The site on dihydroorotate dehydrogenase from Alphaproteobacteria posed a mixed chemical problem: a binder had to cover a tryptophan and a leucine on the target's strands while accommodating the charged side chains of the helices beside them. The binder was a 94-residue minibinder. All structures and binding outcomes here were predicted, not measured.

Target sequence: MNLVYKICSKDEWDKAILNKFYGGSEIDNKDGFIHLSTKKQLNETVTKHFRGKKNLLVISFSTKKIRDNIKWEVSRNGDLFPHYYGNLETKFAEKTYNLHLNANGIHEFPENFFS

Starting binder, the first reference: MTEEERLREIERVFYKFELRDLPPEAAEMAGRILKGFLENGKPPEGVEPVEMTDEDLEQIIEMFQEMSRRGLIRKNDAEGMIAKARVLARRLKQ

Predicted structure:
Amino acid sequence: MNLVYKICSKDEWDKAILNKFYGGSEIDNKDGFIHLSTKKQLNETVTKHFRGKKNLLVISFSTKKIRDNIKWEVSRNGDLFPHYYGNLETKFAEKTYNLHLNANGIHEFPENFFS
Amino acid sequence: MTEEERLREIERVFYKFELRDLPPEAAEMAGRILKGFLENGKPPEGVEPVEMTDEDLEQIIEMFQEMSRRGLIRKNDAEGMIAKARVLARRLKQ
């Protein structure tokens, strides 16, 4: 299954579940689209933008199910990143993972997440 | 139109833009970009940059635009394919 991922707080996702739609973070709303990541982009995204933050989730979405709203756009680093335009229906989430913050302040993905 | 007919028409457009006039590596790059989006809904991984002229890149871009104009691929996919082609094209200038 070809997946893209959102990193957000548990509080944001819990509210999205109640509303049936995820509307994006403050930065997402400023930019006009929801920032997603490929699996290979997750570690950099976490380290650069979420360092030290507690209660984070990683939520996977199938590219095929949400493809109508995904645009693959060049970022400042020259790589294409998946951007979701619109409100993202929570029913299209495939899996939700807890992103643990260890004692050293480093986020840990679930065992075998990258295997 | 059936998925088989759609894929056949996509192949026909690919041949019409006829990659015989492109360096083999440029034609292969375009094919891998197309395959990545068609099969996986995302840009391909592990494709090395390819040297080509501006004219070569413009032909590849026009091909993806033609597929979109014919309704064979989604507009967002065509835009992504074009963006990926621009990222992978190394245009040598004298």

Trial 1 changed A to I at position 83 and V to S at position 87, and estimated affinity fell far below the reference's. In binder helix 4, A83 had rested against target L80, with V87 grazing the same patch. The variant could not be placed reliably, leaving both added bulk and added polarity as possible causes.

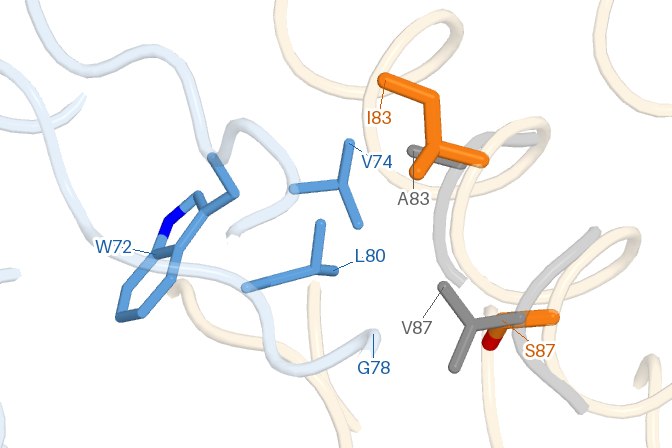
The edits at positions 83 and 87 near target V74 and L80, with old side chains gray, new ones orange and target residues blue. The close-ups each come from a single predicted structure, whose polar contacts are dashed; some don't hold up in repeat predictions, and the text doesn't count them.

Trial 2 examined N to T at position 40 and A to Y at position 83, and the result was a large predicted loss. N40, in binder helix 2, had hydrogen-bonded to target N2. No dependable complex emerged; tyrosine may have been too large for alanine's place against target L80.

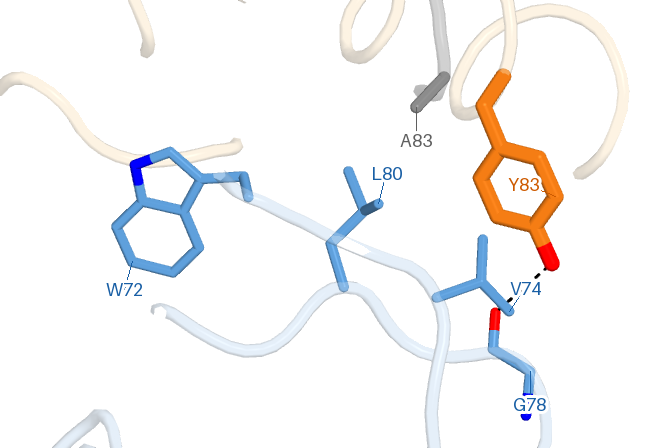
A to Y at position 83, near target W72, V74 and L80.

In trial 3, edited from N to D at position 40 and D to E at position 77, the binder was expected to bind more strongly. D40 kept asparagine's contacts, and E77, in helix 4, kept the salt bridge to target R67. New hydrogen bonds joined the binder's F37 backbone to target R67, and binder N76 to the backbone of target R67 and I70. Glutamate's longer reach may have let these neighbours settle. This variant became the reference.

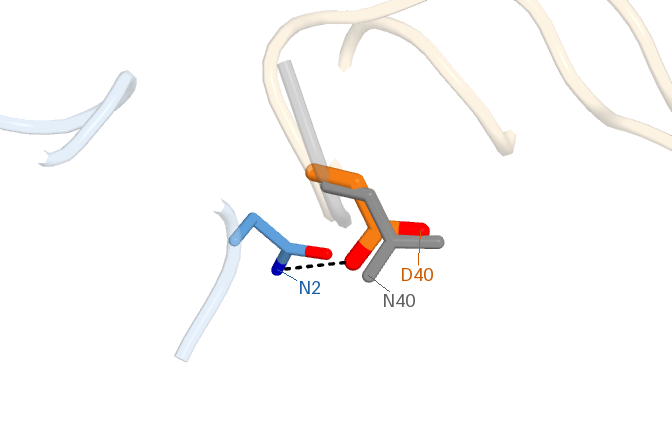
N to D at position 40, beside target N2.

Trial 4 looked at K to M at position 42 and G to D at position 46, both in a loop. Predicted call: enhanced binding. K42 had lain against target N2 and W72, whereas M42 lay against target T38 and W72, plausibly a better setting for an uncharged chain. Position 46 made no lasting contact either way. Both edits were carried forward.

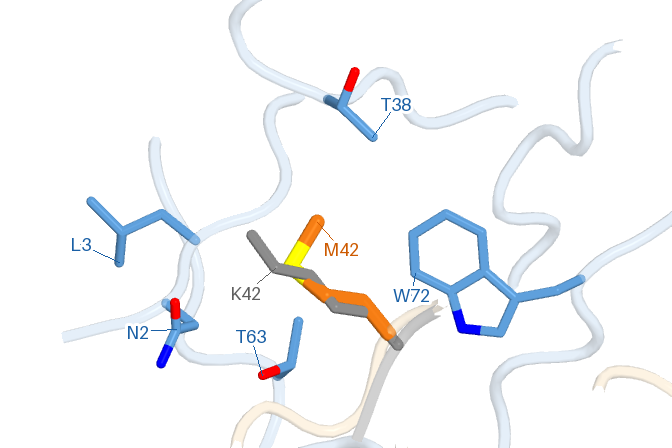
K to M at position 42, near target N2, T38 and W72.

With R to K at position 74 and A to R at position 83, binding in trial 5 was predicted to be poorer. Loop residue K74 kept the salt bridge to target D68 and avoided the like charge of target R67. R83 hydrogen-bonded to the backbone of target W72, but binder G41 lost its own bond to that residue, perhaps an unfavorable exchange.

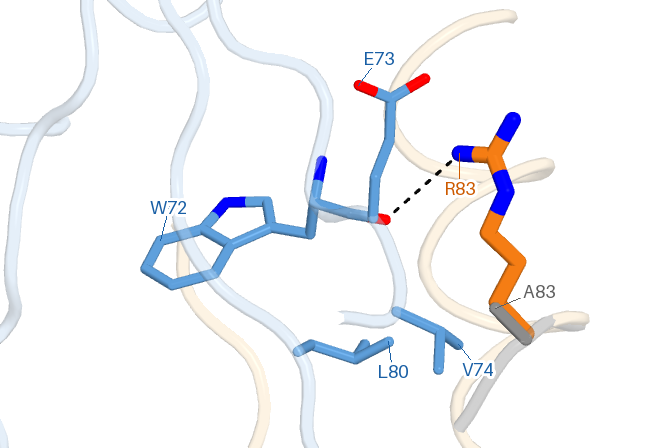
A to R at position 83, near target W72, E73 and L80.

Trial 6 changed D to N at position 40 and V to A at position 87; estimated affinity stayed close to that of the reference, which was retained. N40 made the same contacts as aspartate, while A87 only brushed target G78 and L80. The charge at position 40 seemed dispensable, pointing tentatively to E77 for the gain in trial 3.

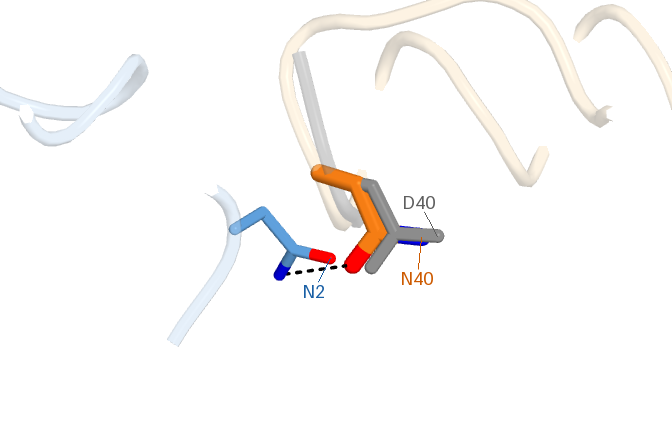
D to N at position 40, beside target N2.

Trial 7 examined M to Y at position 42 and N to W at position 76, and gave a large computed loss. Y42 added packing against target N2 and T63. In helix 4, W76 leaned on target K71 but gave up asparagine's hydrogen bonds to the target backbone, a plausible cost. Binder E45 also lost its salt bridge to target K40.

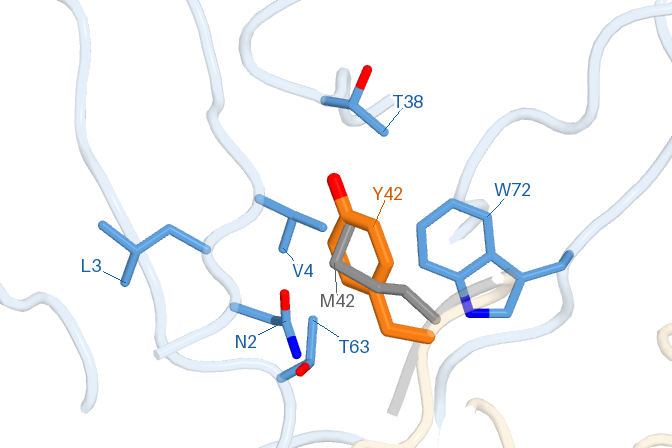
M to Y at position 42, among target N2, T38, T63 and W72.

In trial 8, edited from L to R at position 19, M to Y at position 42 and K to L at position 84, the binder was expected to bind more strongly. Y42 again spread across target N2, T38, T63 and W72, and L84 gave target L80 a wholly nonpolar partner. Position 19, in helix 1, had no stable contact before or after. The backbones of binder L38 and E39 gained hydrogen bonds to target R67, and binder E79 paired with target K71. No edit could be credited alone, and all entered the reference.

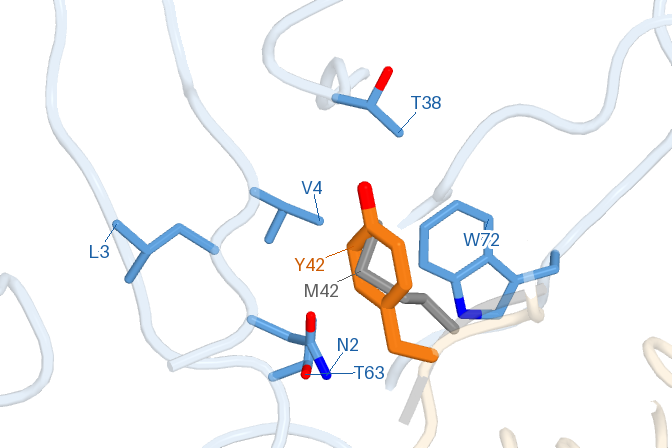
M to Y at position 42, with target N2, T38, T63 and W72.

With L to Y at position 38, D to W at position 40 and E to D at position 77, binding in trial 9 was predicted to be far poorer. The old residues had held target R67 and N2, and the variant found no reliable placement. Large rings at the end of helix 2 or the shorter acid could have been responsible.

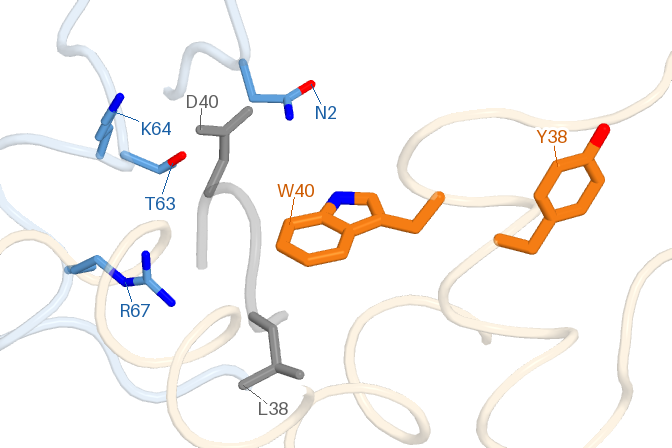
The edits at positions 38 and 40 near target N2, T63 and R67, with the variant overlaid on the earlier pose.

Trial 10 changed N to W at position 76 and E to Q at position 77, and estimated affinity was much lower. W76 traded hydrogen bonds to the target backbone for packing against target K71 and W72, while neutral Q77 lost the salt bridge to target R67. As in trial 7, aromatic bulk seemed a poor substitute for polar contacts here.

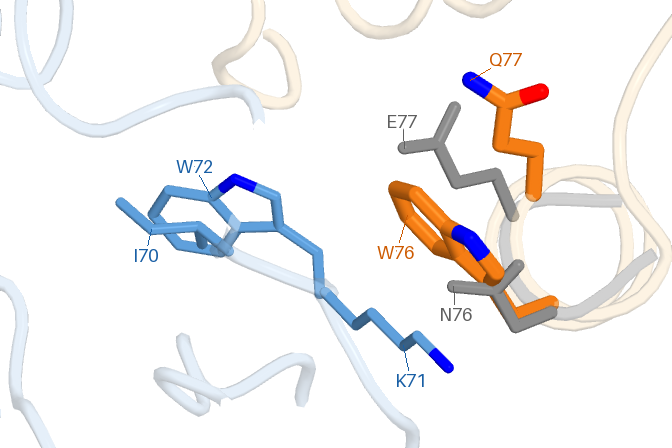
The edits at positions 76 and 77 near target I70, K71 and W72, with the old binder overlaid on the new pose.

Trial 11 examined L to Y at position 38 and A to I at position 83, with a large modelled loss as the result. The binder shifted: position 38 left target R67 and merely skimmed target L80, I83 had no regular partner, and binder D40 released target N2. The bulkier pair apparently did not fit the original seating.

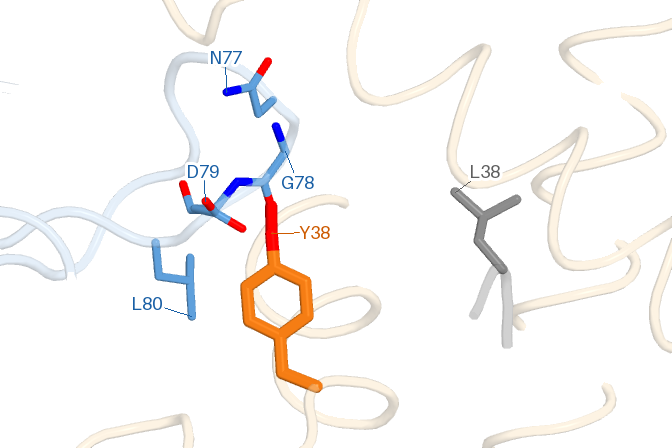
L to Y at position 38 near target G78 and L80, with the old binder overlaid on the new pose.

In trial 12, edited from Y to Q at position 42 and R to F at position 74, the binder was expected to bind far less strongly. Q42 hydrogen-bonded to the backbone of target L3, but of tyrosine's broad packing it kept only target W72. F74 could not form a salt bridge with target D68. The backbone bonds from binder helix 2 to target R67 also disappeared.

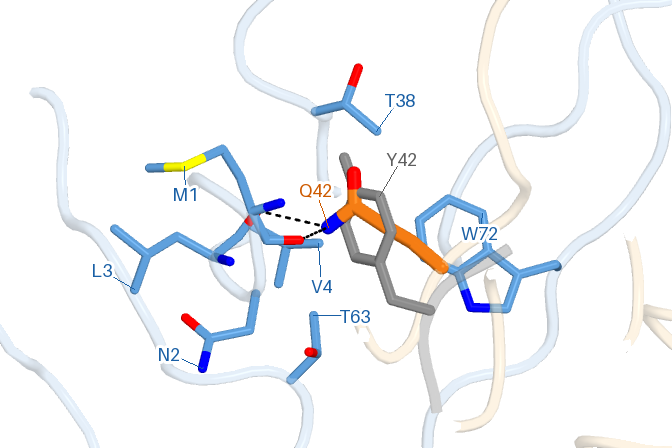
Y to Q at position 42, near target L3, T38 and W72.

Trial 13 looked at F to W at position 37, P to V at position 43 and E to Q at position 79. Predicted call: greatly reduced binding. F37 and P43 had both pressed against target W72, and E79 had paired with target K71. Without a trustworthy complex, disturbed packing could not be separated from lost charge.

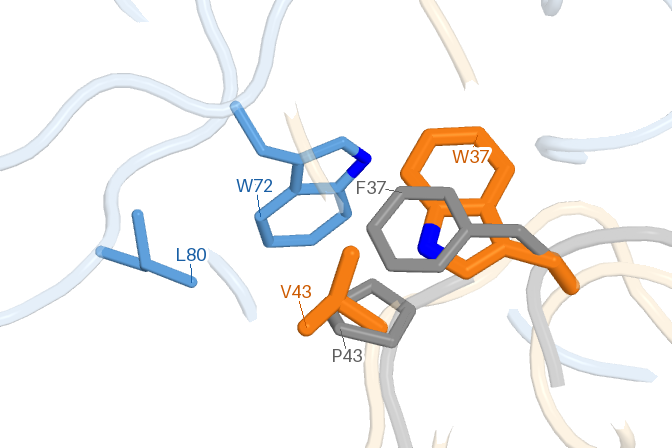
F to W at position 37 and P to V at position 43, near target W72 and L80.

With P to S at position 43 and N to F at position 76, binding in trial 14 was predicted to be much poorer, and the pose was uncertain. Serine may have loosened the loop over target W72, and a phenylalanine side chain could not reproduce asparagine's hydrogen bonds.

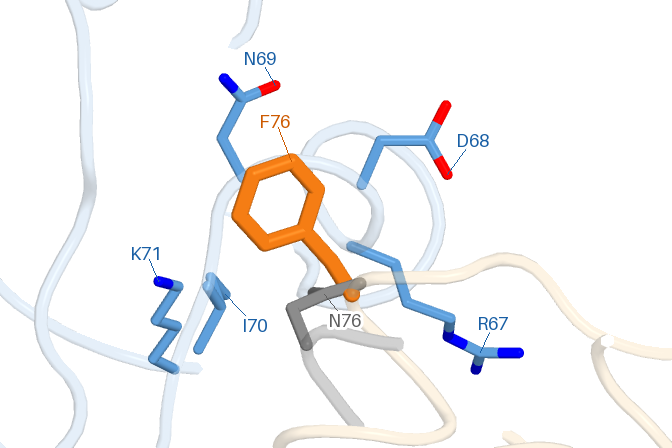
N to F at position 76, near target R67, I70 and K71.

Trial 15 changed F to R at position 37 and E to K at position 79, and estimated affinity dropped sharply. No convincing placement was found. The edits put a charge where a ring had met target W72 and reversed the charge facing target K71; either could have hurt.

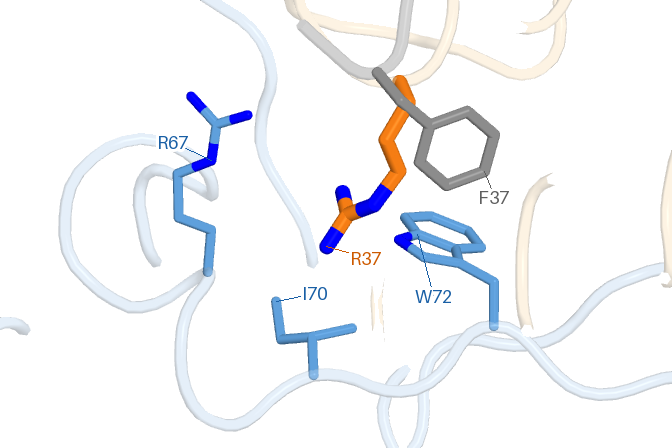
F to R at position 37 near target R67, I70 and W72, with the variant overlaid on the earlier pose.

Trial 16 examined E to D at position 77 and V to A at position 87, and returned a large predicted loss. D77 still paired with target R67, but binder E39 and N76 lost their hydrogen bonds to it, and A87 fell out of steady contact. Since alanine had been tolerated in trial 6, the shorter acid was the likelier cause, although the surrounding sequence differed.

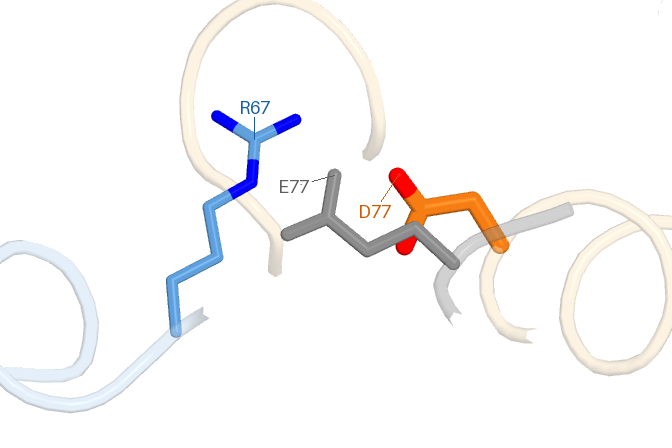
E to D at position 77, beside target R67.

In trial 17, edited from E to P at position 45 and A to L at position 83, the binder was expected to bind much more weakly. Proline removed the loop's salt bridge to target K40, though binder D46 took it over. L83 reached target V74, while binder E39 and E79 lost their bonds to target R67 and K71. These mixed changes did not fully explain so large a drop.

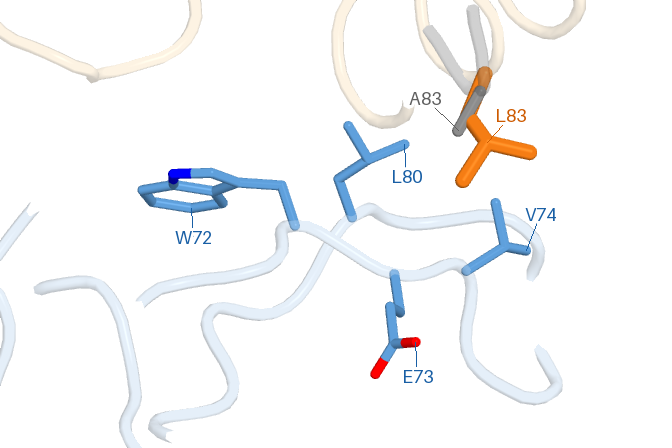
A to L at position 83, near target W72, V74 and L80.

The best design was the reference from trial 8, predicted to bind far better than the start, with a confidently modelled interface. It carried the new residues R19, D40, Y42, D46, E77 and L84.

Final binder: MTEEERLREIERVFYKFERRDLPPEAAEMAGRILKGFLEDGYPPEDVEPVEMTDEDLEQIIEMFQEMSRRGLIRKNEAEGMIALARVLARRLKQ

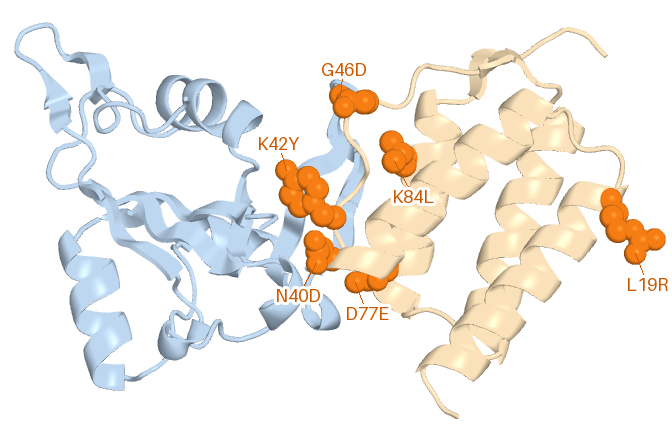
The final complex, with the target pale blue, the binder pale orange and side chains that differ from the start as orange spheres.

The predictions favored a binder that covered target W72 with F37, P43 and a broad aromatic at position 42, backed by a hydrogen bond from the G41 backbone, and that met target L80 with leucine at position 84. Around target R67 they favored precise polar contacts: the binder backbone at positions 37 to 39, asparagine at 76 and the longer acid, glutamate, at 77. Binder E45, R74 and E79 supplied opposite charges for target K40, D68 and K71, and either aspartate or asparagine suited position 40. The changes to avoid, each seen only alongside other edits, were anything larger than alanine at position 83, aromatic rings at 38, 40 or 76, replacement of F37 or P43, and removal of the paired charges.